Q: The target is the bacterial protein C584: MYQAMATVTRGWSLFEQQRQDEAIEQMREGLEALQATGTEFVRPHFLGLLAEALGKARQHDEPLGILENALALVSKNGQRYYEAELYRLKGELLLMQSKCGGASADPDRTVVALAEDCFNEAIKIAQQQKAKSWELRAVMSLARLYQNRGKQAKARHLVTQIYDRFTEGFDTVDLREARALLDELS

The starting minibinder is: MSEQEKFEKVLKLFAPHIKLFAEQGDKETLSLILKDLAKYFGLEFDEEFEKEIIKKAKEIANQ

This is the structural model for those sequences.
């Protein structure tokens, strides 16, 4: 178990160092070894990390299947600390997948509705958990979707509502990005 | 492998998030993670556990 977890964590570190092919291979190897032990602890989280890495490496079709497996495991084992982020990642990957037709950068309206539903589910879960940091990430994804669809006022309102609930950490990446988006939308 | 070494390997997975949420003053998201972590290792979740884990996670994340 712990060696398999270390292999996945090492893979994610390699991904952050821009060594994507090596990172993905390590993460797959570690996840396969972890599954072989029958251990379900942190598996939804690790599947989320793998899906995020695959999505950024532009392997869009595979990551959606991995996220569905991760969400099924959350339902099975009740480990929900990463559930909101899994839904947010699903919405982002749906939007990225719709661009694979080689056409416009604009996703199809059906896919936009599906991604919006994912981001709203992520927000709902984060709010139920009182997890404002997870809520901020999900709101940011939804706000960028609204910005890209010309709904600037709606995007600004959403970000303002969650941003104003923070009293510290304004130099962290998530809050710097939120401030930057609010400035864009003003 | 000692129980402490096992715990530290698992903590390394969470350390960036624990550091981030502590810096953002998000006690509820921290508790969400730390309760599951304590439960997995059969440890009591209390203020001393939380303080120790936040301190160690910051050290790990800053390496």
């Amino acid at each position: 178990m712990y060696q398999a977890m270390a292999t996945v964590t090492r893979g994610w570190s390699l991904f952050e160092q821009q060594r994507q092919d090596e990172a993905i291979e390590q993460m797959r190897e570690g996840l396969e070894a972890l599954q072989a032990t029958g251990t379900e602890f942190v598996r939804p989280h690790f599947l989320g990390l793998l899906a995020e890495a695959l999505g950024k490496a532009r392997q869009h079709d595979e990551p959606l299947g991995i996220l569905e497996n991760a969400l099924a495991l959350v339902s099975k084992n009740g480990q929900r600390y990463y559930e909101a982020e899994l839904y947010r990642l699903k919405g982002e990957l749906l939007l990225m997948q719709s661009k694979c037709g080689g056409a416009s950068a604009d996703p199809d309206r059906t896919v936009v509705a599906l991604a919006e539903d994912c981001f709203n589910e992520a927000i709902k879960i984060a709010q139920q958990q009182k997890a404002k940091s997870w809520e901020l990430r999900a709101v940011m994804s939804l706000a960028r979707l609204y910005q890209n669809r010309g709904k600037q006022a709606k995007a600004r309102h959403l970000v303002t509502q969650i941003y104003d609930r923070f009293t510290e950490g304004f130099d962290t990446v998530d809050l710097r990005e939120a401030r930057a988006l609010l400035d864009e939308l003003s | 492998m000692s129980e402490q070494e096992k715990f530290e390997k698992v903590l390394k997975l969470f350390a960036p998030h624990i550091k981030l949420f502590a810096e953002q003053g998000d006690k509820e998201t921290l508790s969400l993670i730390l309760k599951d972590l304590a439960k997995y290792f059969g440890l009591e979740f209390d203020e001393e556990f939380e303080k120790e884990i936040i301190k160690k996670a910051k050290e790990i994340a800053n390496q």

A: Every structure and binding effect described here is computed, not measured.

Q: The first step is F14L. Binder Phe14 touches target Phe41, Val42 and Tyr81. What happens?

A: Predicted affinity increases, and F14L enters the baseline. Leu14 keeps target Phe41 and Tyr81, while binder Val10 takes over the Val42 contact. The smaller side chain may let the first helix settle more comfortably.

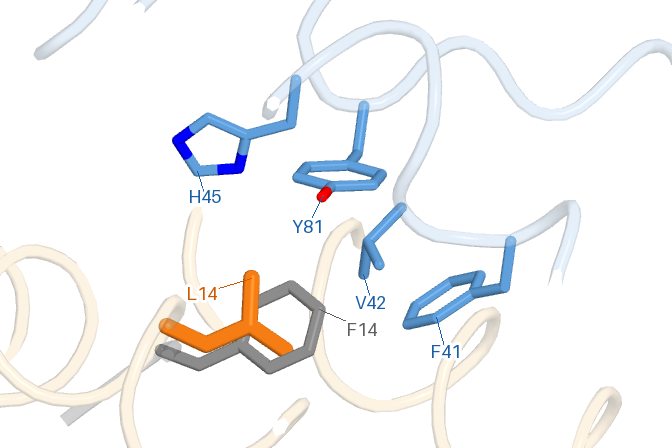
F14L, with the old side chain gray, the new one orange, and target Phe41, Val42, His45 and Tyr81 blue. In every panel, a dashed line is a polar contact in that particular model; a bond that most other predictions lack is treated as absent in the text.

Q: What about D26E with E28D? In the binder's loop, Asp26 touches target Lys132 and hydrogen-bonds to Ser133, backbone included. Binder Glu28 meets target Lys130.

A: Computed binding goes down sharply, so neither stays. Glu26 forms a salt bridge with Lys132 but loses the bond to Ser133's side chain; Asp28 retains Lys130. Glutamate may be too long here, though the pair shares the blame.

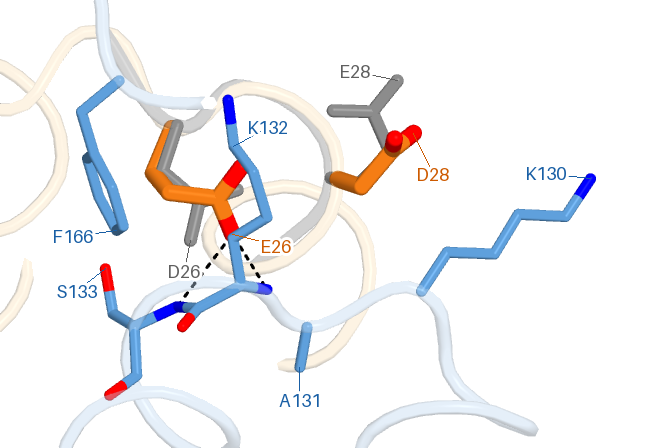
D26E and E28D beside target Lys130, Lys132 and Ser133.

Q: And K9Q, where binder Lys9 has no steady partner?

A: It is predicted to be tolerated, without benefit, and is not kept. Gln9 reaches target Tyr2 and Met5, perhaps offset by the binder's lost contacts with target Thr37.

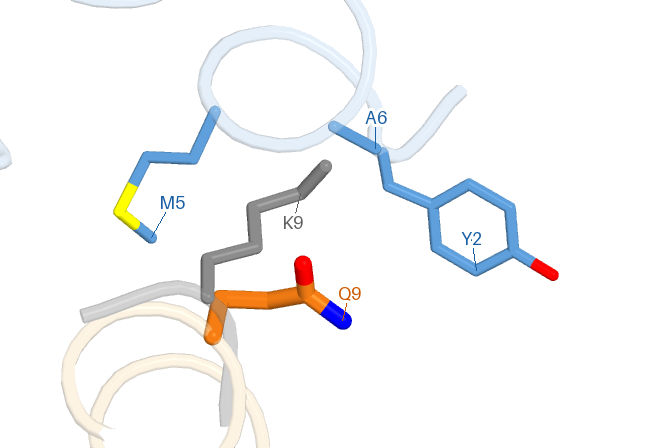
K9Q near target Tyr2, Met5 and Ala6.

Q: How do H17D and E23L fare? Binder His17 rests against target His45 and Trp134, and binder Glu23 shares a backbone hydrogen bond with target Gly169.

A: The design ranks about level, so the baseline stands. Asp17 hydrogen-bonds to His45 but leaves Trp134, possibly an even trade. Leu23 keeps the backbone bond and adds target Thr172.

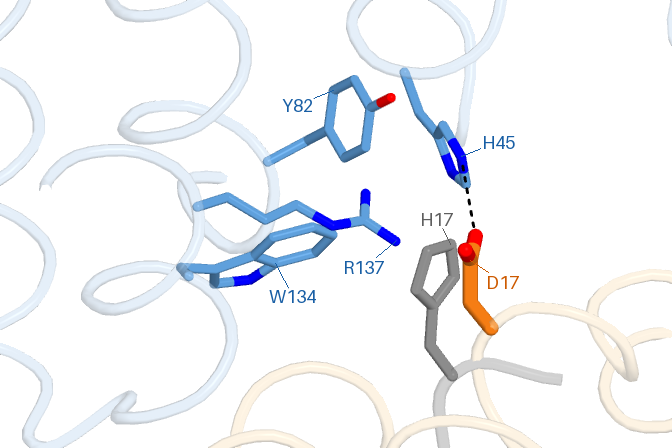
H17D with target His45, Trp134 and Arg137.

Q: What does D26P do to the binder aspartate that holds target Ser133?

A: It is predicted to be severely damaging and is discarded. No reliable bound arrangement emerges, so its contacts are unknown. Proline lacks the carboxylate and constrains the backbone; either could upset this loop.

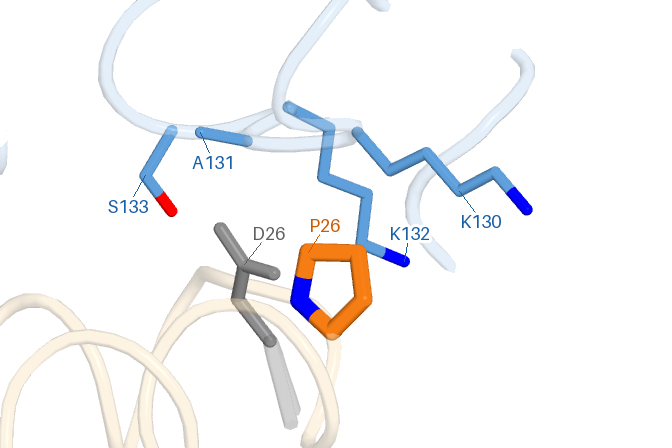
D26P laid onto the earlier design's pose, by target Lys132 and Ser133.

Q: Next are M1A and E23N. Binder Met1 touches target Thr37, and binder Glu23 bonds to target Gly169.

A: Computed binding hardly moves, and neither is adopted. Ala1 has no lasting contact, while Asn23 preserves the backbone bond. Met1 probably contributes little.

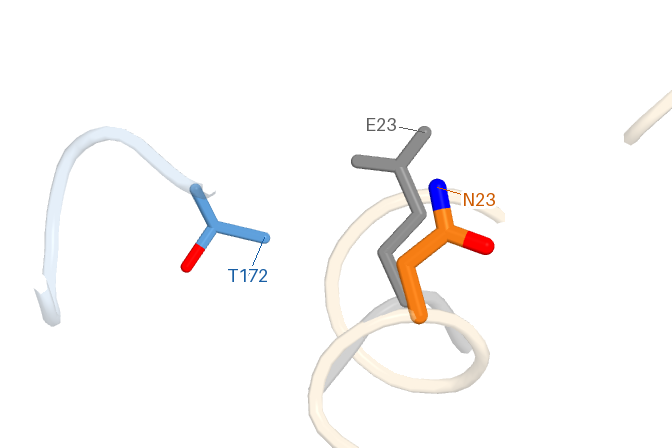
E23N beside target Thr172.

Q: And E23H alone, at that same backbone contact?

A: Predicted affinity is essentially unchanged, so Glu23 remains. His23 adds a hydrogen bond to target Asp171 and contact with Thr172. Every variant here retains the Gly169 bond, suggesting the backbone matters more than the side chain.

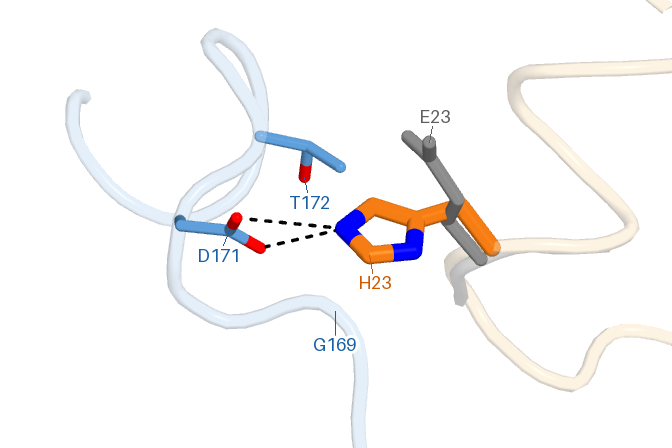
E23H with target Gly169, Asp171 and Thr172.

Q: What of L14W with I33V? Binder Leu14 touches target Phe41 and Tyr81, and binder Ile33 also meets Tyr81.

A: The pair ranks far lower and is dropped. Both new residues reach Tyr81, but Trp14 exchanges Phe41 for target His45. Crowding by the large ring would fit leucine's advantage over phenylalanine, although I33V may contribute.

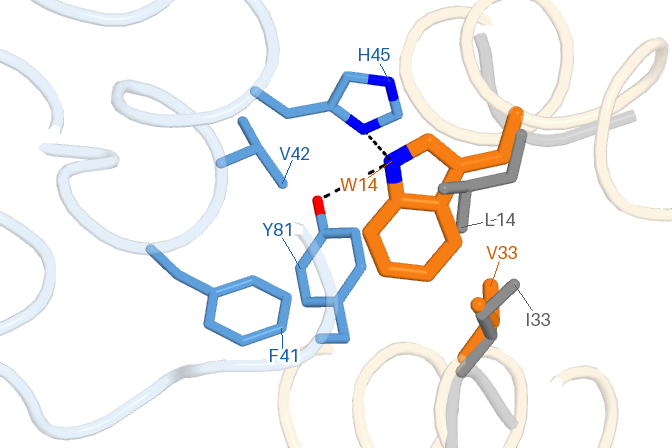
L14W and I33V among target Phe41, Val42, His45 and Tyr81.

Q: Then come Q24N and L37I. Binder Gln24 hydrogen-bonds to target Ser133 and Thr172 and touches Phe166; binder Leu37 meets target Phe41.

A: These substitutions are predicted to be tolerated, leaving the baseline as it is. Asn24 keeps Ser133 and Phe166, and Ile37 keeps Phe41. The bonds to target Thr172 and Gly169 disappear, so the contacts don't readily explain the tie.

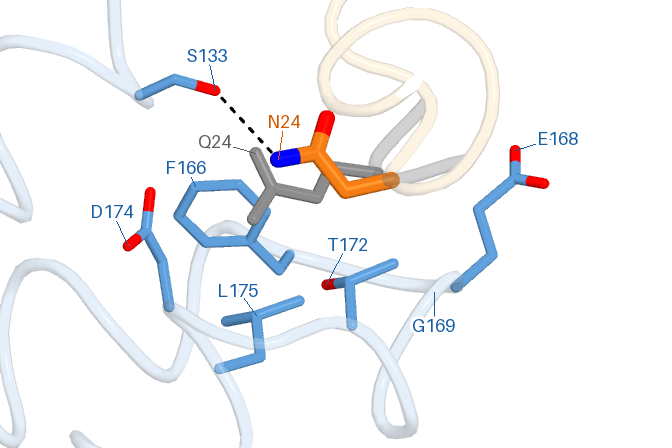
Q24N with target Ser133, Phe166, Gly169 and Thr172.

Q: How about L13I with H17E? Binder Leu13 lies against target Val42, His45 and Phe46, and binder His17 against target His45 and Trp134.

A: This design is more likely to bind, by the model, and both substitutions join the baseline. Ile13 trades His45 for target Met5. Glu17 keeps Trp134 and forms a salt bridge with target Arg137, which the shorter Asp17 does not make. That charge pairing plausibly helps, but neither substitution is tested alone.

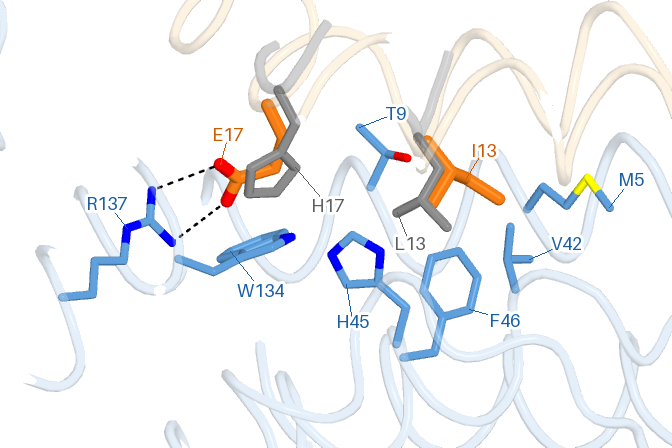
L13I and H17E with target Met5, Val42, Phe46, Trp134 and Arg137.

Q: What follows from V10N and Y40E? Binder Val10 touches target Met5, Phe41 and Val42; binder Tyr40 also touches Phe41.

A: Computed binding holds roughly steady, and neither is retained. Asn10 keeps only Val42, while Glu40 stays on Phe41 and hydrogen-bonds to target Gln79. Loss and gain may cancel.

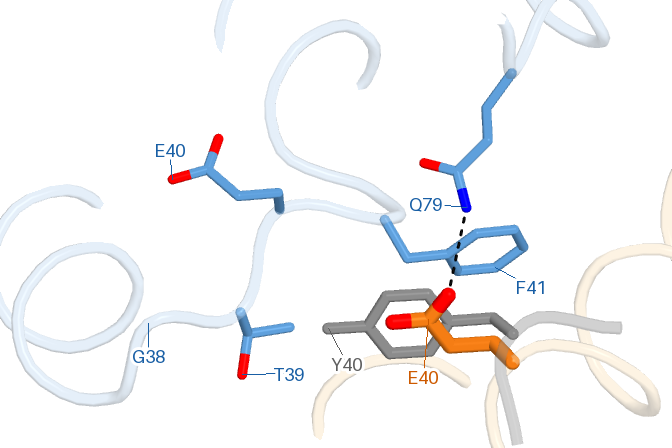
Y40E near target Thr39, Phe41 and Gln79.

Q: And D26N, where binder Asp26 still touches target Lys132 and bonds to Ser133?

A: Predicted affinity decreases steeply, so Asp26 stays. Asn26 bonds to Ser133's side chain but no longer its backbone, and shifts from Lys132 to target Ala131. Asparagine is similar in size but neutral, so this site probably needs both aspartate's charge and its length.

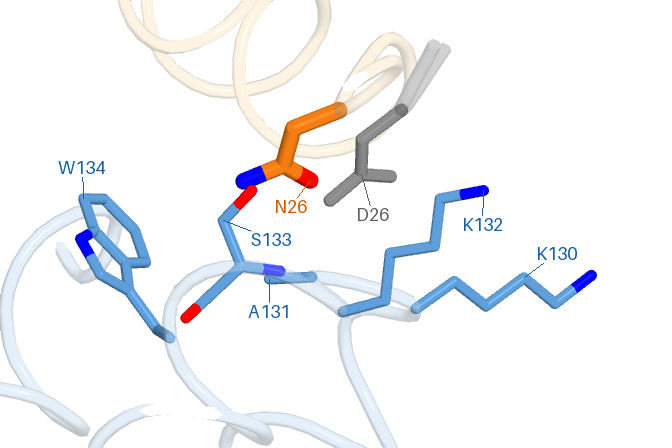
D26N beside target Ala131, Lys132 and Ser133.

Q: What about F21N and D36E? Binder Phe21 contacts target Ser133, Trp134 and Arg137, and binder Asp36 contacts target Phe41.

A: They rank about even with the baseline, which stands. Asn21 hydrogen-bonds to Ser133, and Glu36 keeps Phe41. Binder Glu17 gains a hydrogen bond to Trp134, so polar contacts may compensate for the missing ring.

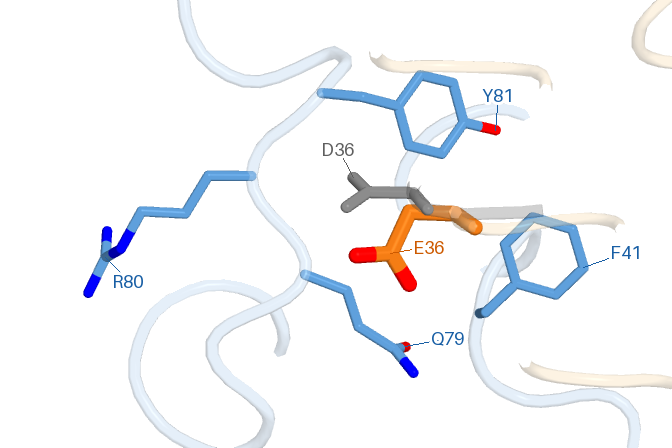
D36E with target Phe41, Gln79, Arg80 and Tyr81.

Q: How do L20F and Y40A compare? Binder Leu20 sits against target Thr172 and Val173, and binder Tyr40 against target Phe41.

A: Computed binding goes down, and both are set aside. Phe20 adds target Asp174 and Ala40 still meets Phe41, but binder Ile13, Leu14 and Glu17 lose target Val42, Tyr81 and Trp134, respectively. The ring may displace the first helix, though removing tyrosine could also matter.

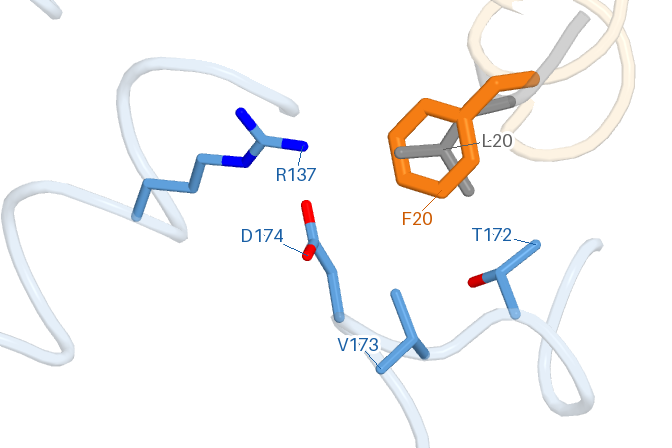
L20F near target Arg137, Thr172, Val173 and Asp174.

Q: And L20H with L37S, replacing that same leucine and binder Leu37, which touches target Phe41?

A: The pair is predicted to be damaging and is not kept. His20 gives up target Thr172 and Val173 for hydrogen bonds to Arg137 and Asp174, while Ser37 remains by Phe41. Losing nonpolar surface at either position may be the cost.

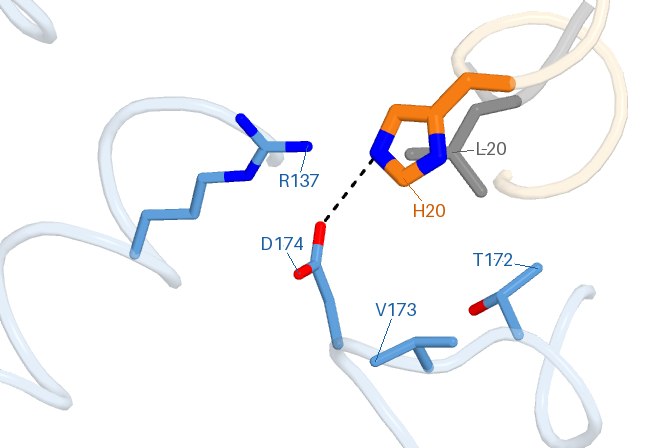
L20H with target Arg137, Thr172, Val173 and Asp174.

Q: Which design is best overall?

A: The one carrying L13I, F14L and H17E, which ranks far higher than the start and has a confidently predicted interface: MSEQEKFEKVLKILAPEIKLFAEQGDKETLSLILKDLAKYFGLEFDEEFEKEIIKKAKEIANQ

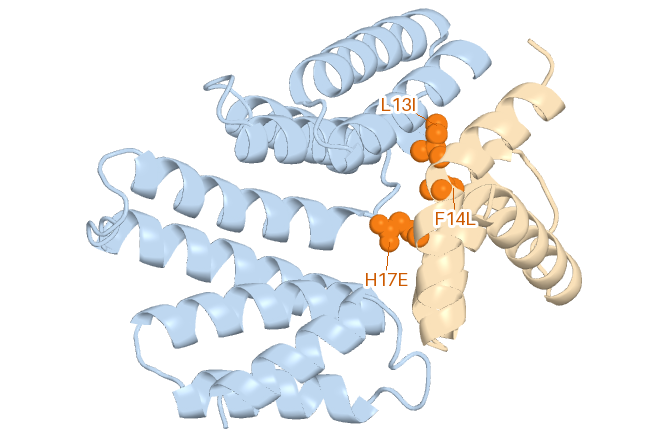
The final complex, with the target pale blue, the binder pale orange and the substituted side chains as orange spheres.

Q: What does this target want from a binder?

A: The predictions most clearly favor aspartate at binder position 26, bonding to both the backbone and side chain of target Ser133. They favor medium-sized aliphatic residues at binder positions 13 and 14, against target Val42, Phe46 and Tyr81, along with glutamate at 17 reaching target Arg137. Leucine at binder position 20 and a nonpolar residue at 37 look safest, though that evidence comes from paired substitutions.

Binder positions 1, 9, 10, 21, 23, 24 and 36 appear more forgiving. The predictions argue against replacing Asp26 and, less certainly, against rings at 14 or 20. Extra hydrogen bonds alone do not reliably raise predicted affinity.